Fitting a nanobody to ribosomal protein uS8

How can a binder cover a surface that is greasy and charged at once? This site on the small ribosomal subunit protein uS8, from an Omnitrophica bacterium, sets leucines, isoleucines and aromatic rings among arginines. Hydrophobic groups favor burial, while charges and exposed backbone need partners for the water they lose. None of these binders has been made or tested; every structure and outcome is computed.

The target sequence is: MDIIADAFAIIRNAYRAKKEETTIPYSKVLLNIVELLKKEGYIENYKEFEISSLKKKIKTIKVYLKYNNKIPALSGIRRVSKQSQRVYLGYKEIKPILNGYGIGIFSTTQGILTDKEAKEKKVGGELIGIVF

The starting nanobody, our first template, is: QVQLQESGGGLVQAGGSLRLSCKASGIIFGIVLMTWYRQAPGKERELVALITSRGFGATVDSVKGRFTISRDNVQNTVYLEMNNLKPEDTAVYYCNANRYRSLEEYWGQGTQVTVSS

Predicted starting complex, target first:
Amino acid sequence: MDIIADAFAIIRNAYRAKKEETTIPYSKVLLNIVELLKKEGYIENYKEFEISSLKKKIKTIKVYLKYNNKIPALSGIRRVSKQSQRVYLGYKEIKPILNGYGIGIFSTTQGILTDKEAKEKKVGGELIGIVF
Amino acid sequence: QVQLQESGGGLVQAGGSLRLSCKASGIIFGIVLMTWYRQAPGKERELVALITSRGFGATVDSVKGRFTISRDNVQNTVYLEMNNLKPEDTAVYYCNANRYRSLEEYWGQGTQVTVSS
């Protein structure tokens, strides 16, 4: 099970359906990813949210989608590195992935960073995905 | 409309090399990401390599050092240079493209690569 790939698909499908919001599973890594997406302008906002199901409280992340004149702020989000096929880059291998057209999301020892941030901090990491 | 055409597959002995090509045609403005996938019989399709319109390329670790992805912007073609091929590289290789400000994906028909032991 790849919770990150699932969340990416949920967000992508929600944009395709022109929804105003969607819900993804909670995890620390997904919280950090959606914070990065908000900071980079790919979503409007997010918040932690609990829902009750069969008398259980389940933590989720509610994601508010962003549109500019009905054009989605996110046109693509791709899972790259997976447990079955890893993509790891040293910091010297990190180059501007899309240079203003999008970003790379890296998992590093210093947290979840964009390609630009990872290069500036001189840390390598696992290329989680590409957003554009 | 974007059409993708793969070529360069074939039968090769283990240790050999092949160069796959993916030529994009039609309305190719705004393509930002092109990706090679492969699918072996009975297995799920898996990522092999990707390249962005800005020239950033990456391969999965299992083929790093053997496979190289590159692009020719004049011919609108992406290449996958596959060296030191192994029988486990046997698969149909597919090209995929994404366009900026479009949620559409484009796929080629695939090209067969067979590596004999």

Numbering runs sequentially along each chain, without an antibody scheme. Each round mutates the nanobody and is compared with the template, the best design so far.

Do glutamine in place of Leu50, leucine in place of Phe56 and leucine in place of Glu104 improve complementarity? No, predicted binding is far worse, with no reliable pose. In the template's CDR2, Leu50 rests on target Val80 and Ile130, and Phe56 on target Leu89, Ile97 and Leu127. Glu104, in CDR3, only grazes target Arg16. A polar amide and a smaller side chain plausibly serve those greasy patches poorly.

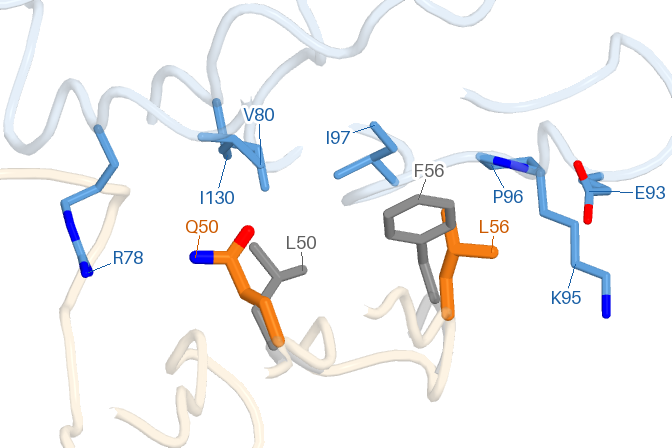
Leucine for Phe56 and glutamine for Leu50, overlaid on the template's pose near target Val80, Ile97 and Ile130, with old side chains gray, new ones orange and target residues blue. Here and below, any dashes link polar atoms that lie close in one sampled model; the description keeps to bonds found in a majority of the models.

How would you categorise threonine in place of Leu50, glutamine in place of Asn96 and asparagine in place of Ser102? Strongly affinity-reducing, by prediction, and no dependable pose emerges. The two CDR3 residues only brush the target, so suspicion falls on position 50, where threonine may be too short and polar for target Val80 and Ile130.

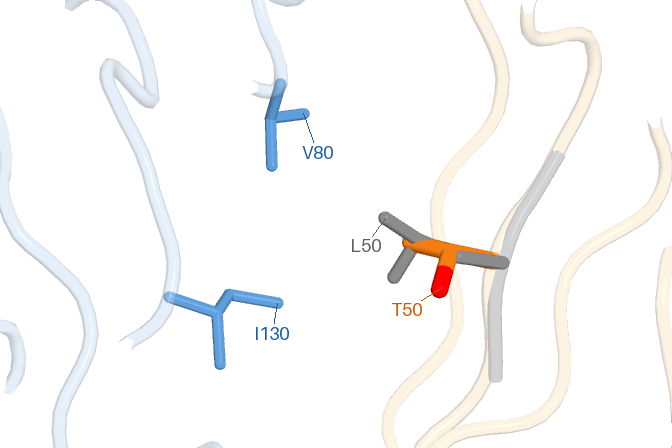
Threonine for Leu50, overlaid on the template's pose beside target Val80 and Ile130.

What would you expect from threonine in place of Arg54 and aspartate in place of Ser102? They strengthen predicted binding, and this becomes the template. Arg54, in CDR2, lay against target Leu98, Asn99 and Tyr101, hydrogen-bonding to the tyrosine. Threonine gives up the tyrosine, keeps the other packing and bonds to the backbone of target Pro96 and Ile97. Binder Thr35 also gains a hydrogen bond to target Arg78. Asp102 still only skims target Ser75, though its charge may suit this arginine-rich site. Either mutation could contribute.

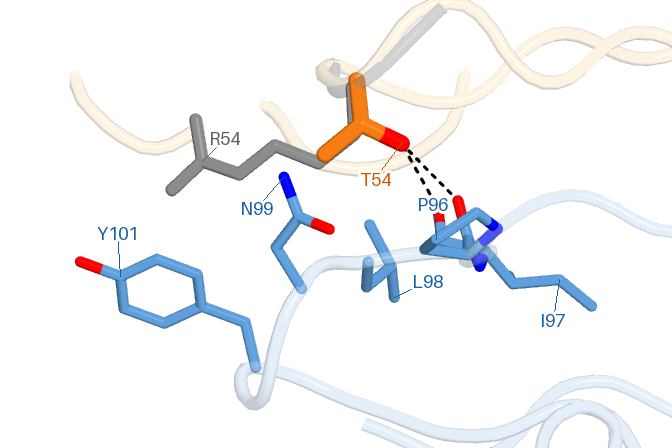
Threonine for Arg54, with target Pro96, Ile97, Leu98, Asn99 and Tyr101.

Do threonine in place of Val32, methionine in place of Leu50 and valine in place of Thr54 tighten or loosen the complex? They greatly loosen the modelled complex. Positions 32, in CDR1, and 50 keep their partners. Valine resembles threonine but has no hydroxyl, and position 54 loses its backbone bonds and its contact with target Asn99. Binder Thr35, Phe56 and Tyr100 also lose touch with target Arg78, Leu127 and Tyr101, respectively. The hydroxyl probably matters, though it is not tested alone.

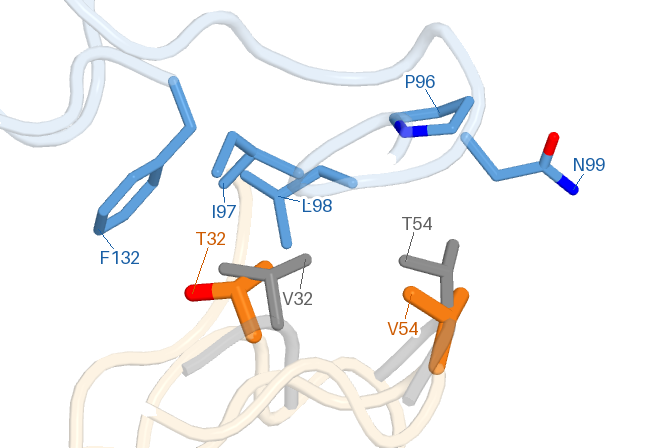
Valine for Thr54 and threonine for Val32, with target Pro96 through Asn99 and Phe132.

Would asparagine in place of Asp102 and arginine in place of Glu105 disrupt binding? Yes, predicted binding is severely disrupted, and the pose becomes uncertain. The template's Glu105, in CDR3, forms a salt bridge with target Arg78. Reversing that charge while neutralising Asp102 likely trades attraction for repulsion.

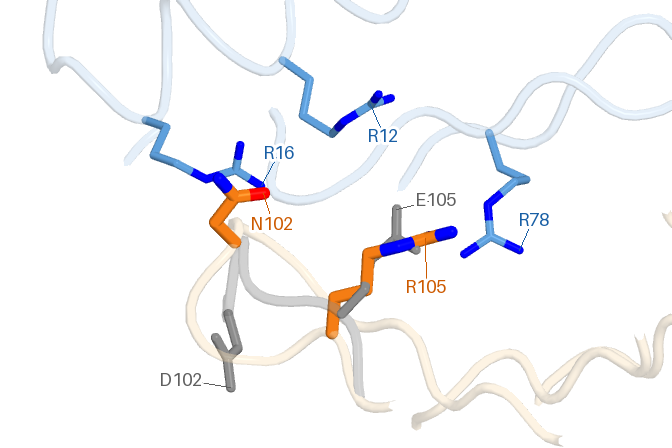
Asparagine for Asp102 and arginine for Glu105, overlaid on the template's pose near target Arg12, Arg16 and Arg78.

What do isoleucine in place of Val32, threonine in place of Asn96 and glutamine in place of Asp102 do to binding? They impair it in the model. Ile32 keeps valine's contacts with target Leu98 and Phe132, and position 102 stays peripheral. But Thr96 loses the hydrogen bond that Asn96 makes to target Arg78 in this template, and binder Leu33 slips off the same arginine. Poorer support for Arg78 may explain the decline.

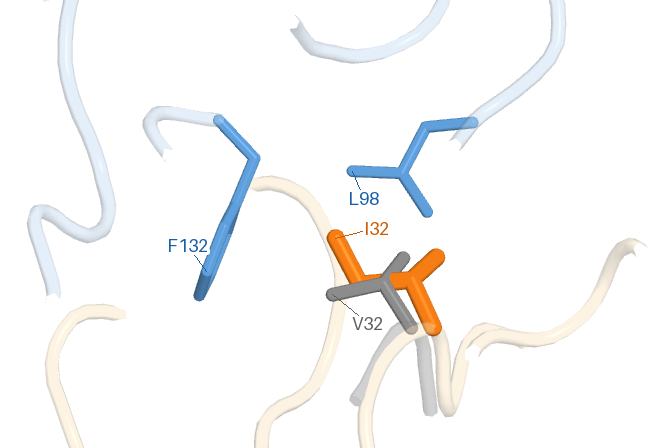
Isoleucine for Val32, beside target Leu98 and Phe132.

Do methionine in place of Leu33 and tryptophan in place of Thr52 improve the fit? No, computed binding worsens sharply, leaving no credible pose. Leu33, in CDR1, leans on target Arg78. Thr52, in CDR2, nestles against target Ile97 and Leu98 and bonds to the Ile97 backbone. Tryptophan removes the hydroxyl and probably crowds that loop.

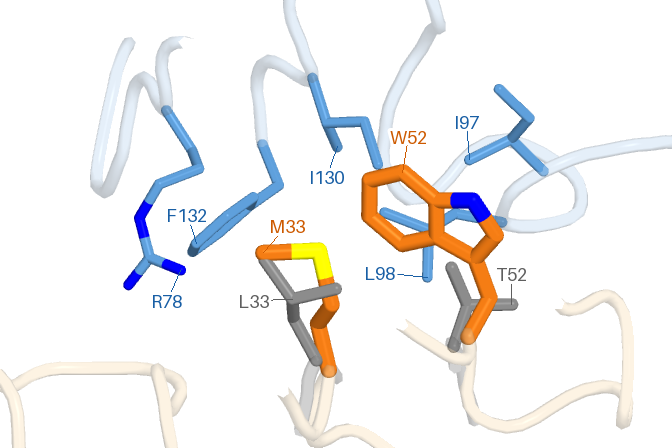
Tryptophan for Thr52 and methionine for Leu33, overlaid on the template's pose near target Arg78, Ile97 and Leu98.

Are phenylalanine in place of Leu33, aspartate in place of Thr54 and phenylalanine in place of Asn98 enhancing, reducing or neutral? They are predicted to reduce affinity greatly, with no trustworthy pose. The template's Asn98, in CDR3, bonds to target Arg78 and touches target Phe132. New rings at 33 and 98 may overfill that space, while aspartate cannot ordinarily donate a hydrogen bond to the target backbone as threonine can.

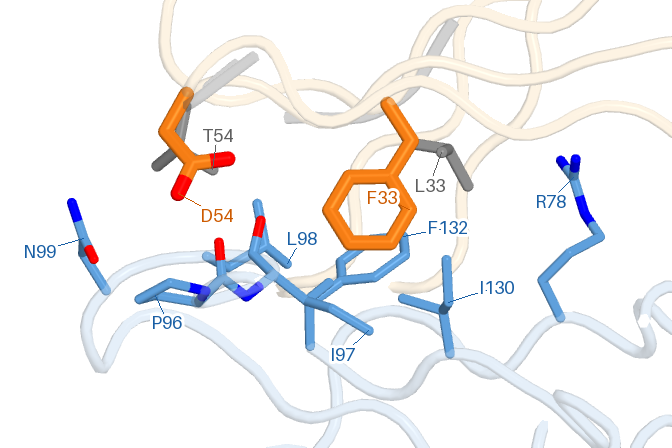
Phenylalanine for Leu33 and aspartate for Thr54, overlaid on the template's pose near target Arg78, Pro96, Ile97 and Phe132.

What might tyrosine in place of Phe56 and serine in place of Asp102 do to binding strength? They are expected to weaken it greatly, and no firm pose is found. The starting design docks with Ser102, which points toward tyrosine. Its hydroxyl may lack room or a partner among target Leu89, Ile97 and Leu127.

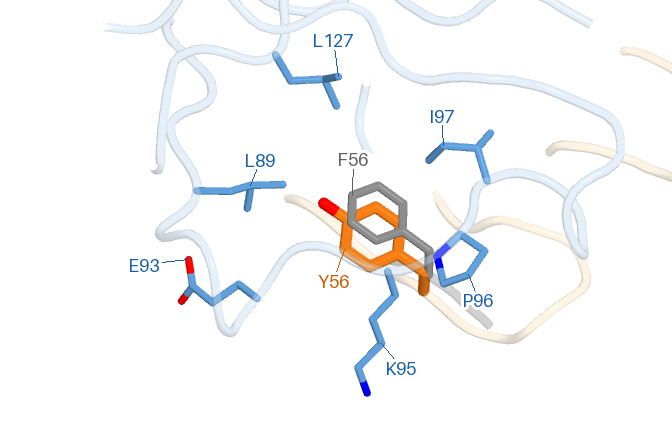
Tyrosine for Phe56, with target Leu89, Ile97 and Leu127.

In the model, is the complex tighter or looser with valine in place of Phe56, glutamine in place of Thr59 and histidine in place of Asn98? Much looser, without a convincing pose. Thr59, in CDR2, merely grazes target Val87. More likely, valine underfills the hollow that Phe56 occupies, or histidine crowds target Arg78 and Phe132.

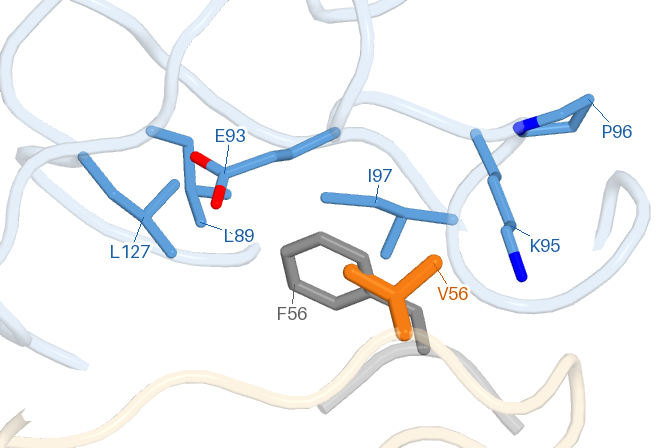
Valine for Phe56, with target Leu89, Ile97 and Leu127.

Would isoleucine in place of Val32, phenylalanine in place of Leu33 and proline in place of Asn98 disrupt binding? Yes, heavily in the prediction, and the pose is unresolved. Ile32 has docked before, so the others look more suspect. Phenylalanine adds bulk beside target Arg78, and proline may distort the base of CDR3.

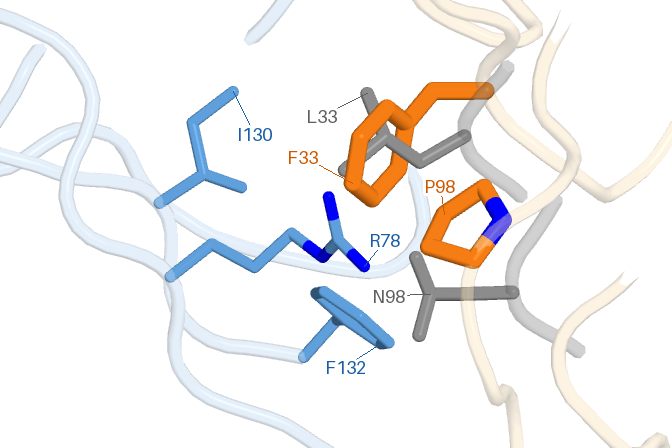
Phenylalanine for Leu33 and proline for Asn98, with target Arg78, Ile130 and Phe132.

How do glycine in place of Ser53, arginine in place of Thr54 and isoleucine in place of Thr59 affect binding? They impair predicted binding. Gly53 loses serine's faint contact with target Leu98, and Arg54 retains only target Asn99, forfeiting the backbone bonds. Ile59 just brushes target Arg86 and Val87. Binder Val32 picks up target Tyr101, apparently too little to offset CDR2's losses.

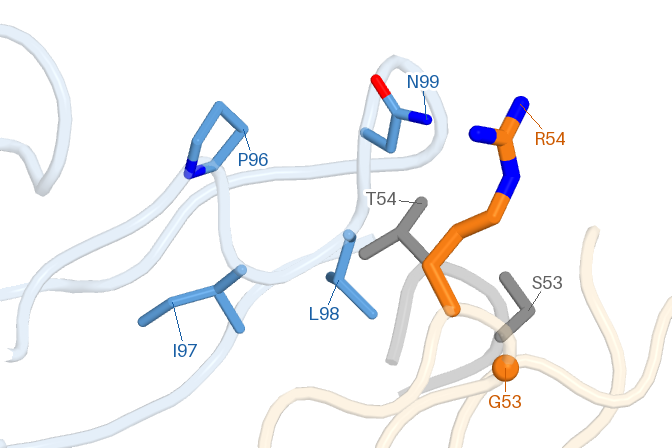
Arginine for Thr54 and glycine for Ser53, with target Pro96 through Asn99.

Do isoleucine in place of Val32 and lysine in place of Thr54 improve complementarity? No, modelled binding worsens. Ile32 again keeps the same neighbours. Lysine stretches along target Leu98, Asn99 and Tyr101 but misses the backbone, suggesting that extra reach is a poor substitute for threonine's hydrogen bonds.

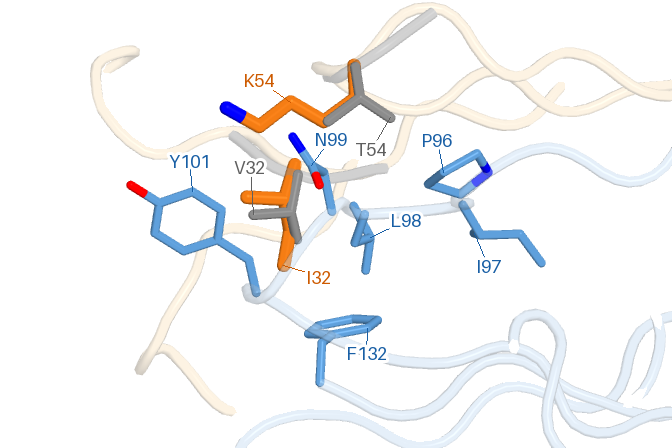
Lysine for Thr54 and isoleucine for Val32, with target Pro96 through Asn99, Tyr101 and Phe132.

How would you class phenylalanine in place of Ser53, glycine in place of Asn98 and glycine in place of Arg101? Affinity-enhancing, by prediction, and this becomes the template. Where serine hardly reached target Leu98, Phe53 covers both Leu98 and Tyr101. Gly101 keeps the hydrogen bond to target Ser75, which needs only the binder's backbone, and sheds a positive charge. Gly98 barely reaches target Arg78 and Phe132. Arg78 loses hydrogen bonds from binder positions 35, 37 and 98, but Glu105 now packs against it. New packing and less repulsion may outweigh those losses, though no mutation can be credited alone.

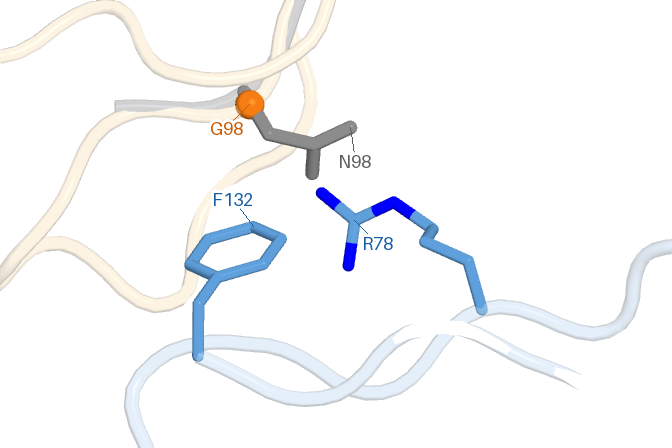
Glycine for Asn98, beside target Arg78 and Phe132.

What would you expect from proline in place of Phe56 and phenylalanine in place of Tyr100? Much weaker predicted binding, with no settled pose. Tyr100, in CDR3, lies against target Tyr101 and Phe132, and phenylalanine preserves its ring. Proline seems likelier to be responsible, since it removes the ring that meets target Leu89, Ile97 and Leu127 and constrains CDR2.

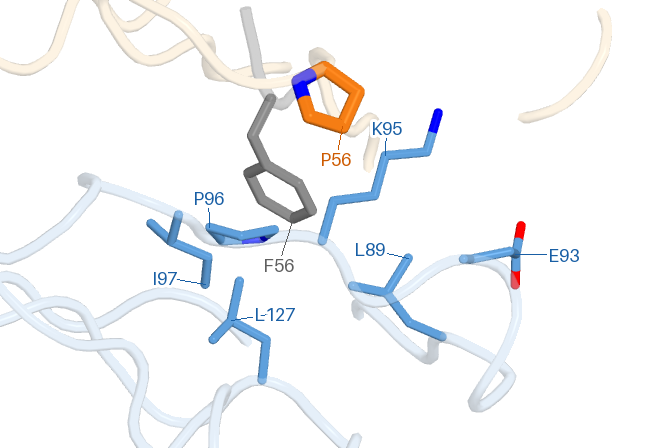
Proline for Phe56, overlaid on the template's pose near target Leu89, Ile97 and Leu127.

Do glutamine in place of Arg99, valine in place of Tyr100 and serine in place of Leu103 tighten or loosen the complex? They loosen it in the model. Binder position 99 stays marginal, while Val100 keeps target Phe132 but loses target Tyr101. Leu103 spreads across target Tyr15, Arg16, Pro72 and Ser75, whereas serine offers only a backbone hydrogen bond to Arg16. The smaller side chains probably leave too much surface uncovered.

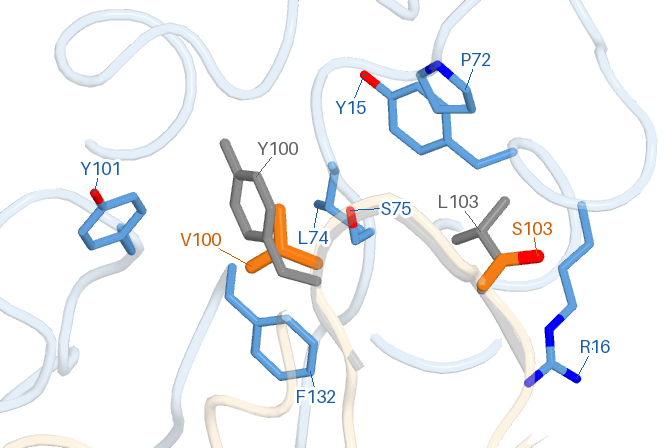
Serine for Leu103 and valine for Tyr100, with target Tyr15, Arg16, Pro72, Ser75, Tyr101 and Phe132.

The best design overall carries Phe53, Thr54, Gly98, Gly101 and Asp102. It is predicted to bind far better than the start, with a confidently modelled interface.

Its sequence is: QVQLQESGGGLVQAGGSLRLSCKASGIIFGIVLMTWYRQAPGKERELVALITFTGFGATVDSVKGRFTISRDNVQNTVYLEMNNLKPEDTAVYYCNAGRYGDLEEYWGQGTQVTVSS

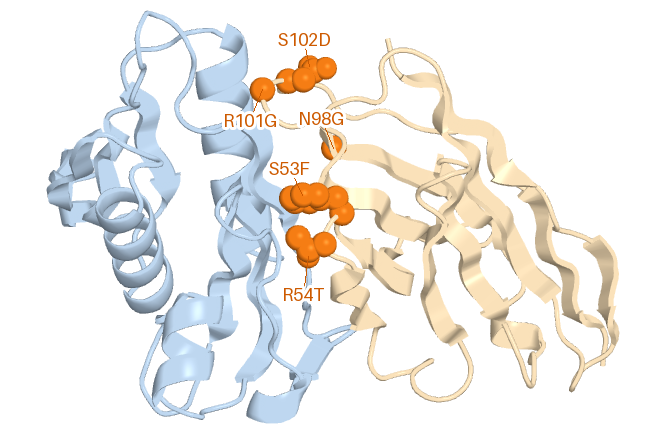
The final complex, with the target pale blue, the binder pale orange and side chains that differ from the start as orange spheres.

So what does this target want? The predictions favor a CDR2 with Leu50 on target Val80 and Ile130, Phe53 on target Leu98 and Tyr101, and Phe56 among target Leu89, Ile97 and Leu127. Threonines at 52 and 54 supply short polar groups for the target backbone. Binder Val32, Leu33 and Tyr100 cover target Phe132, and Leu103 provides hydrophobic bulk near target Tyr15 and Pro72. The framework, never varied here, holds target Gln85 through Tyr88 with binder Glu46, Val60, Asp61 and Ser62.

The predictions also favor an acidic CDR3, with Glu104 paired to target Arg16, Glu105 to target Arg12 and Arg78, and room for glycine at 98 and 101. They argue against replacing Leu50 or Phe56, giving up Thr54, adding bulk at 33, 52 or 98, shrinking Tyr100 and Leu103, or facing the target's arginines with positive charge. Because mutations always come in groups here, each single-position preference remains an inference.